# Editing a nanobody against a YCII-related domain

The target is a YCII-related domain-containing protein from Actinomycetes, possibly a single domain of a longer chain.

Target sequence: MRYMMMHKLDESVPGNFEPTPEFMKTMGAYFEEVGRAGILVAAEGLCKSSEESARITATKGKKIITDGPFTETKELIAGFGLVEVRSKEEAVEWAKRFVDVFVEHGIDVEVDVRRVSEGPHEG

Its site is largely helical, comprising P21, F23, M24, K25, M27, G28, A29, F31 and E32. Loop residues P19, T20 and L40 and strand residues A43, E44 and G45 complete it. The binder is a nanobody of 123 residues, whose three variable loops are called CDR1, CDR2 and CDR3.

Starting sequence: EVQLVESGGRLVRTGGSLRLSCAASGFVRGVLYVGWFRQAPGKEREVVAAILIAPGLPWHADFVKGRFTISRDNAKNTVYLQMNSLKPEDTAVYYCAAVQLGGDLSEEEFTYWGQGTQVTVSS

Modelled complex:
Amino acid sequence: MRYMMMHKLDESVPGNFEPTPEFMKTMGAYFEEVGRAGILVAAEGLCKSSEESARITATKGKKIITDGPFTETKELIAGFGLVEVRSKEEAVEWAKRFVDVFVEHGIDVEVDVRRVSEGPHEG
Amino acid sequence: EVQLVESGGRLVRTGGSLRLSCAASGFVRGVLYVGWFRQAPGKEREVVAAILIAPGLPWHADFVKGRFTISRDNAKNTVYLQMNSLKPEDTAVYYCAAVQLGGDLSEEEFTYWGQGTQVTVSS
């Protein structure tokens, strides 16, 4: 089963998008473990919403395009990981370890773990 | 074994811009970090920027923040260094280097090295 892990960082907090060498080392060790477990399908970090971003909304047929930065600084996704694991509980365990990287470095983070829709065909 | 080839080094004027490329070949799937280092005449080699290949997490040394940007294109197995607002003190041979094991960003953790590309910034 595939799960998407989406992490959110407060864009208004100085340093949240400026990783230190120490943070890079801790995060690298996490992704090395994920890679050895053979579960990583994809992962990407995202820039701040001030860096070449836009929001497109459609409400009752009317489209509105808004350039970044976005004002909901605590709700914005800062990156994602897509993993292939046996259960939600396994995905949550890997997400907890991901959060531990941020905790070790004093960074507040929120991670949503969502199951990927596999479509109409079972397999 | 990974082979790295830098390109793009040339003479530019102060305030100019330059893009360096680091093309990787061989067994690239195990590469964890790619970094750019530089060595000016009579000085020790120093790390300029690094990127964790998955999830594409960049780091920049303080002396280049806001001027240089590391990025990657995994489809081409290539890492870039975009260098803007160049200064005479940026004159150096630039090397790309890779790590396939977890470690810090120190020179001694990088196992594979390119031959270097010369950047010269005229006053």

Numbering runs sequentially along each chain and follows no antibody scheme. Every structure here is predicted, and every binding outcome is inferred from those structures rather than measured. Each trial edits the running best, initially the starting design, which has no reliable placement on the target.

## Trial 1: Y33->D

The Y33->D variant's predicted affinity sinks below that of the running best. The edit replaces an aromatic ring in CDR1 with a short, charged side chain. Neither design docks convincingly, so the loss of nonpolar surface is only a possible cause.

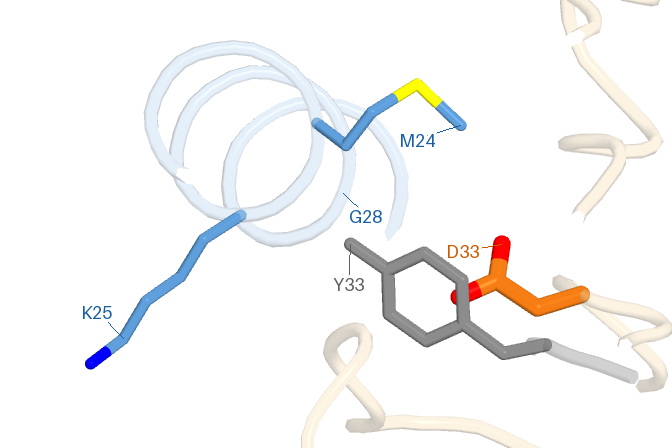
Y33->D beside target M24, K25 and G28, with the old side chain gray, the new one orange and target residues blue. Here and below, any dashes link polar atoms that lie close in one sampled model; the discussion ignores those that don't recur across predictions.

## Trial 2: L52->W

With L52->W, modelled binding drops. Tryptophan keeps this CDR2 position hydrophobic but is much larger than leucine. It may fit poorly, although the placement remains too uncertain to show a clash.

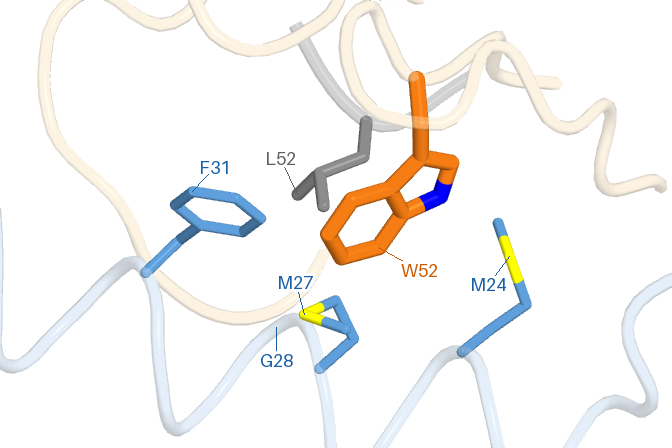
L52->W with target M24, M27, G28 and F31.

## Trial 3: L52->A

For the L52->A variant, predicted binding is weaker than that of the running best. Alanine removes most of leucine's side chain. There are no dependable contacts to compare, but shrinking this residue appears to help no more than enlarging it.

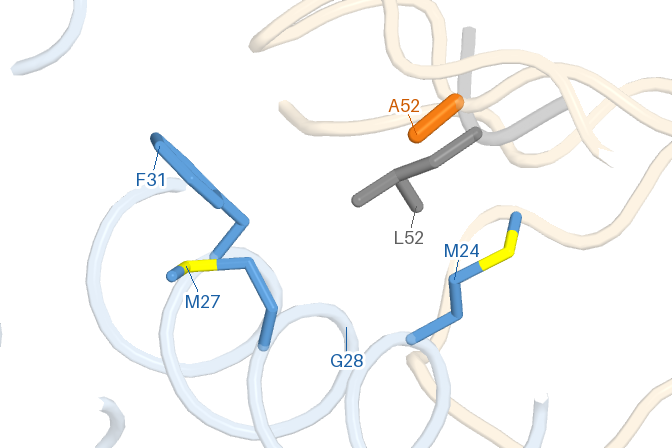
L52->A with target M24, M27, G28 and F31.

## Trial 4: L52->F

The binder bearing L52->F is expected to engage the target less tightly than the running best does. Its position on the target is again unresolved. A flat ring replaces a branched chain, and since both are nonpolar, shape probably matters here.

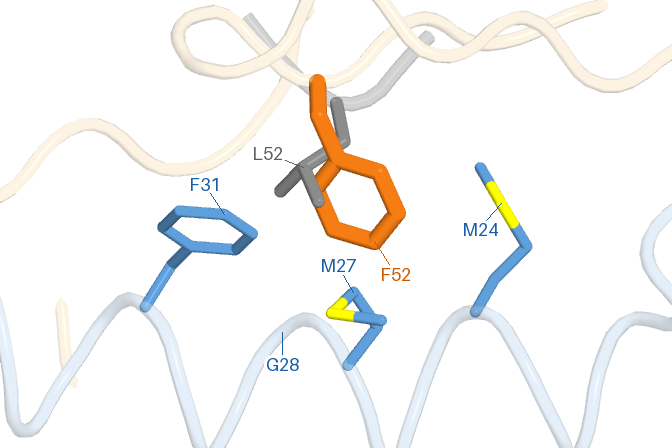
L52->F with target M24, M27, G28 and F31.

## Trial 5: L57->S

The L57->S variant's computed affinity falls below that of the running best. Serine puts a small hydroxyl-bearing side chain in place of another CDR2 leucine. That plausibly leaves less hydrophobic surface to bury, though no trustworthy pose confirms it.

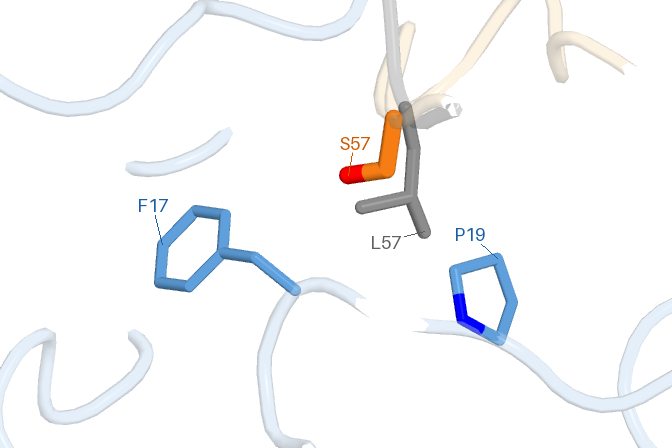
L57->S with target F17 and P19, the old binder laid onto the new pose.

## Trial 6: L52->D

With L52->D, binding drops in the model. Aspartate branches much as leucine does, but its charge is costly to remove from water. Docking stays uncertain, so this explanation is tentative. The starting design remains the running best.

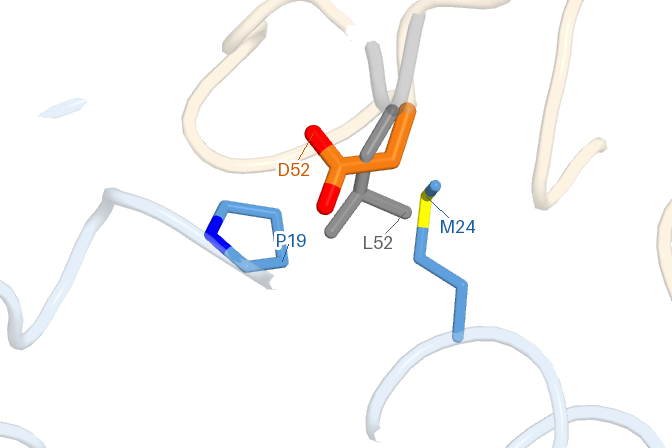
L52->D with target P19 and M24, the old binder laid onto the new pose.

## Trial 7: A54->W

For the A54->W variant, predicted binding is about on par with that of the running best. A defined pose emerges, with the CDR2 tryptophan lying against target F31 and A43. These contacts do not explain the absence of a gain, and the edit is not kept.

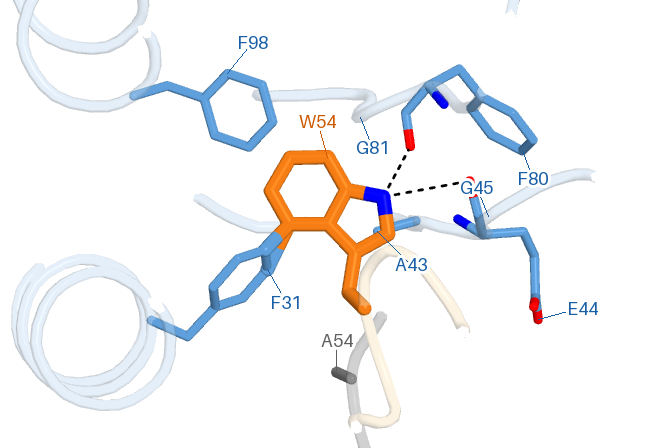
A54->W with target F31, A43, E44, G45 and neighbouring residues.

## Trial 8: Y33->F

The binder bearing Y33->F is predicted to engage the target more tightly than the running best does. Where the tyrosine design has no settled placement, binder F33 rests against target M24 and G28. Only a hydroxyl is removed, which suggests that this nonpolar patch suits a ring without a polar group. The poor result with aspartate agrees. Y33->F is carried forward.

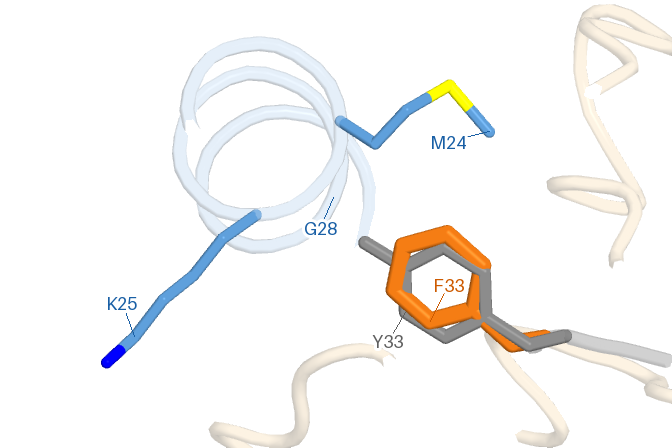
Y33->F with target M24, K25 and G28.

## Trial 9: G103->N

The G103->N variant's predicted affinity sinks far below that of the running best. Binder G103, in CDR3, only grazes target K25, yet with asparagine the complex loses its reliable pose. Glycine permits backbone angles that other residues disfavor, so its role may be to shape the loop.

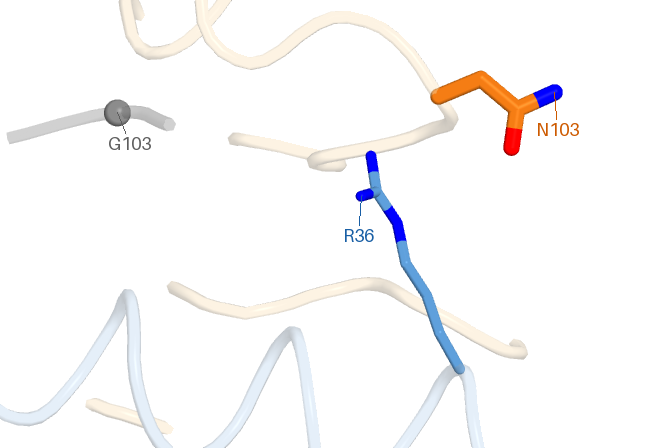
G103->N with target R36, the variant laid onto the earlier design's pose.

## Trial 10: G102->A

With G102->A, modelled binding rises. This CDR3 glycine already makes a backbone hydrogen bond to target E32. Alanine keeps that bond and adds packing against target G28 and A29. Such small residues leave a shallow spot on a helix, which the methyl group plausibly fills. The edit joins Y33->F in the running best.

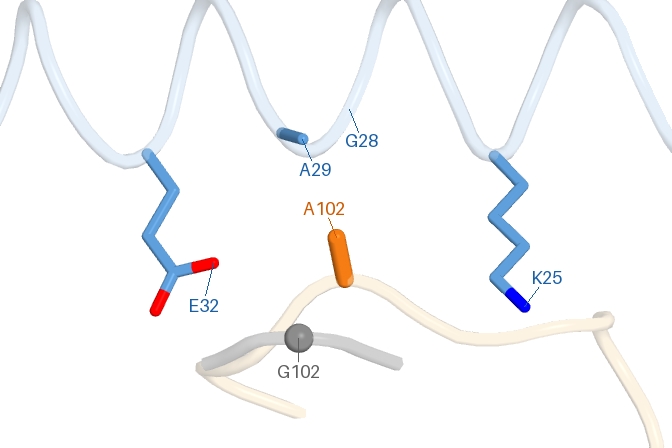
G102->A with target K25, G28, A29 and E32.

## Trial 11: G103->D

For the G103->D variant, computed binding is far weaker than that of the running best. Despite its opposite charge, aspartate merely brushes target K25, as glycine does. Binder L105 gains contact with target P21, but binder L32 and L52 leave target F31, and framework R72 loses its hydrogen bond to the backbone of target A43. Together with the asparagine result, this suggests that a side chain here disturbs how the binder sits.

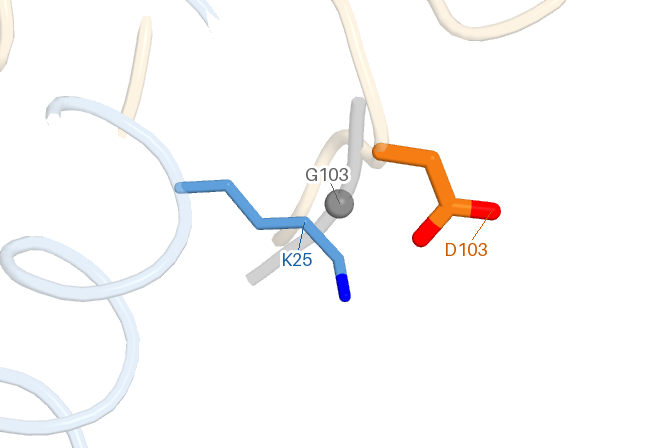
G103->D with target K25.

## Trial 12: L52->H

The binder bearing L52->H is expected to hold the target far less tightly than the running best does. Binder L52 nestles against target M27, G28 and F31, whereas the polar histidine leaves no credible pose. A close-fitting nonpolar patch would account for all the losses at this position, since each replacement changes size, shape or polarity.

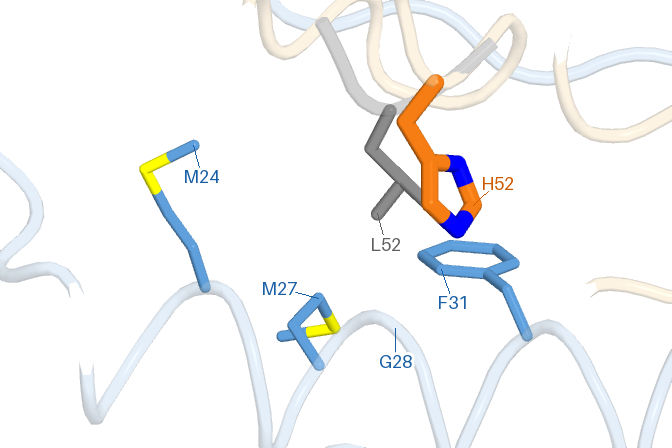
L52->H with target M24, M27, G28 and F31.

## Trial 13: L32->F

The L32->F variant's predicted affinity falls far below that of the running best. This CDR1 leucine touches target G28, F31 and E32, while phenylalanine makes no lasting contact. Binder V31 and L105 pick up target F31 and P21 respectively, but binder F33 and A102 lose target G28, and binder L52 loses target F31. The larger ring seems to unseat its neighbours.

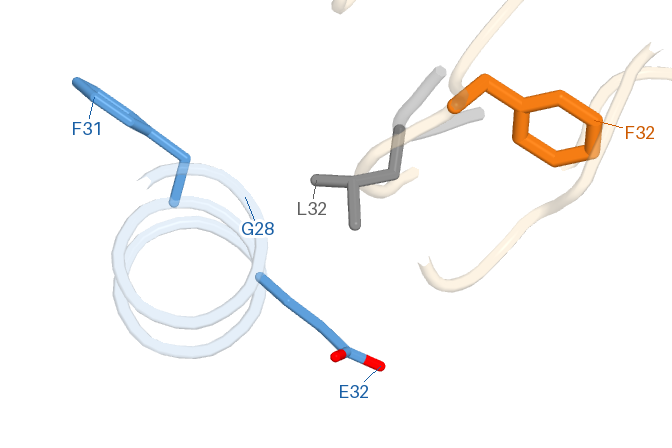
L32->F with target G28, F31 and E32.

## Trial 14: G30->D

With G30->D, modelled binding rises sharply. Neither residue at this CDR1 position stays in contact with the target, so the effect appears indirect. Binder A54 now meets target F31, and binder D104 forms a salt bridge with target K25, while binder P55 gives up packing against target A43 and E44. Aspartate may favor a different loop conformation, but the contacts do not establish the cause. The edit is carried forward.

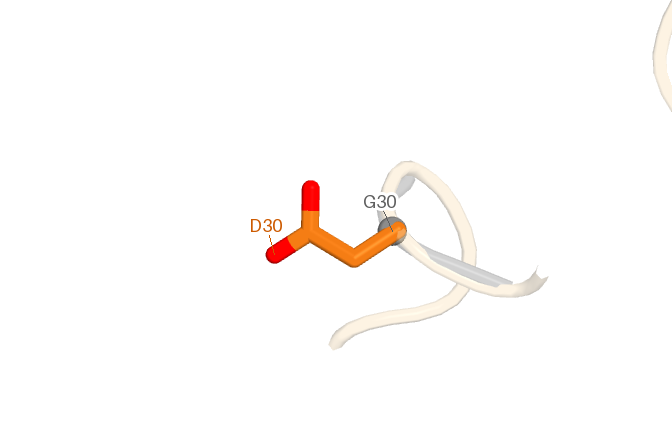
G30->D, with no target residue close enough to be drawn.

## Trial 15: Q100->R

For the Q100->R variant, predicted binding is far weaker than that of the running best. The CDR3 glutamine scarcely reaches target E32. Arginine forms a salt bridge with it, but also approaches the positive charge of target R36.

Binder P55 regains target A43 and E44, and binder L101 meets target G28. However, binder L32 loses target G28 and F31, and binder L52 also loses F31. Repulsion and lost central packing probably outweigh the new contacts.

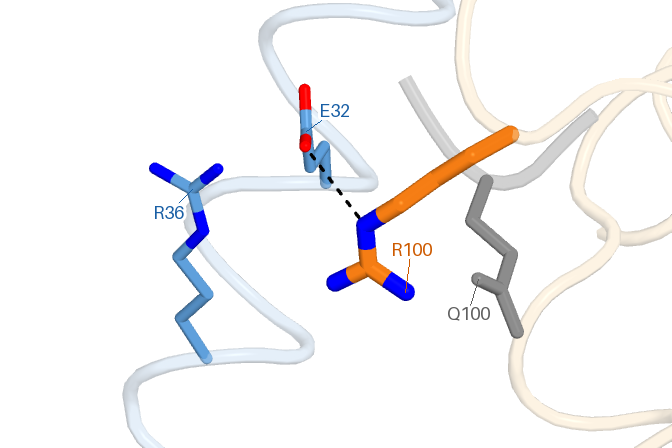
Q100->R with target E32 and R36.

## Trial 16: R29->T

The binder bearing R29->T is predicted to engage the target about as tightly as the running best does. Neither side chain at this CDR1 position makes a persistent contact, consistent with the little difference that removing the charge makes. The edit is not kept.

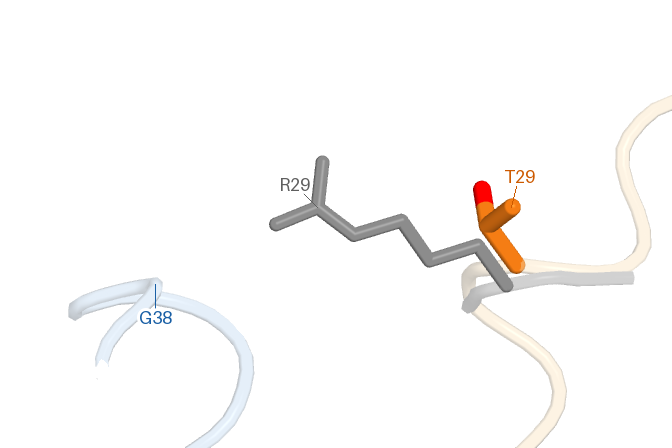
R29->T with target G38.

## The resulting design

The best design overall carries G30->D + Y33->F + G102->A. Its interface is confidently modelled, and its predicted binding is far stronger than that of the start.

Final sequence: EVQLVESGGRLVRTGGSLRLSCAASGFVRDVLFVGWFRQAPGKEREVVAAILIAPGLPWHADFVKGRFTISRDNAKNTVYLQMNSLKPEDTAVYYCAAVQLAGDLSEEEFTYWGQGTQVTVSS

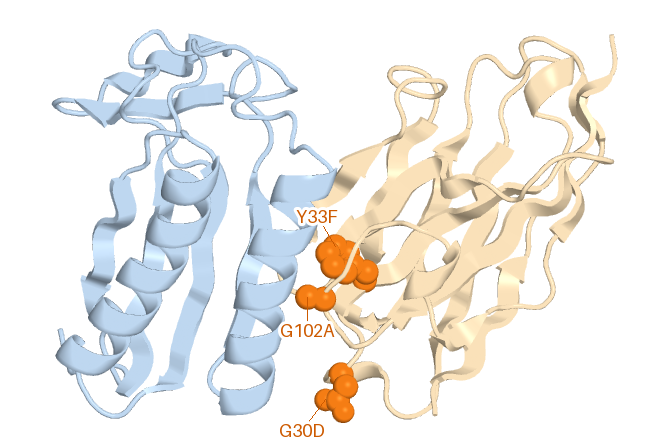
The whole final complex, with the target pale blue, the binder pale orange and the side chains that differ from the start as orange spheres.

## What this target wants from a binder

The predictions favor closely fitted nonpolar side chains over the target helix around M24, M27, G28 and F31. On the binder, that means leucines at 32 and 52, phenylalanine at 33 and alanine at 102. Binder L57, W59 and L105 add cover on target M24, while binder A54 and P55 meet target F31.

Polar contacts border this core. Binder R72 bonds to the backbone of target A43 and pairs with target E44, and binder D104 pairs with target K25. The backbones of binder P55 and A102 bond to target G45 and E32 respectively. The roles of binder P55, W59, R72, D104 and L105 rest on modelled contacts alone, since no trial edits them.

The predictions also favor aspartate at binder position 30 and glycine at 103, perhaps for loop shape. They disfavor rings at 32 or 52, a smaller residue at 52, polar replacements at 33, 52 or 57, and arginine at 100, whose salt bridge comes with a nearby like charge and lost packing on target F31.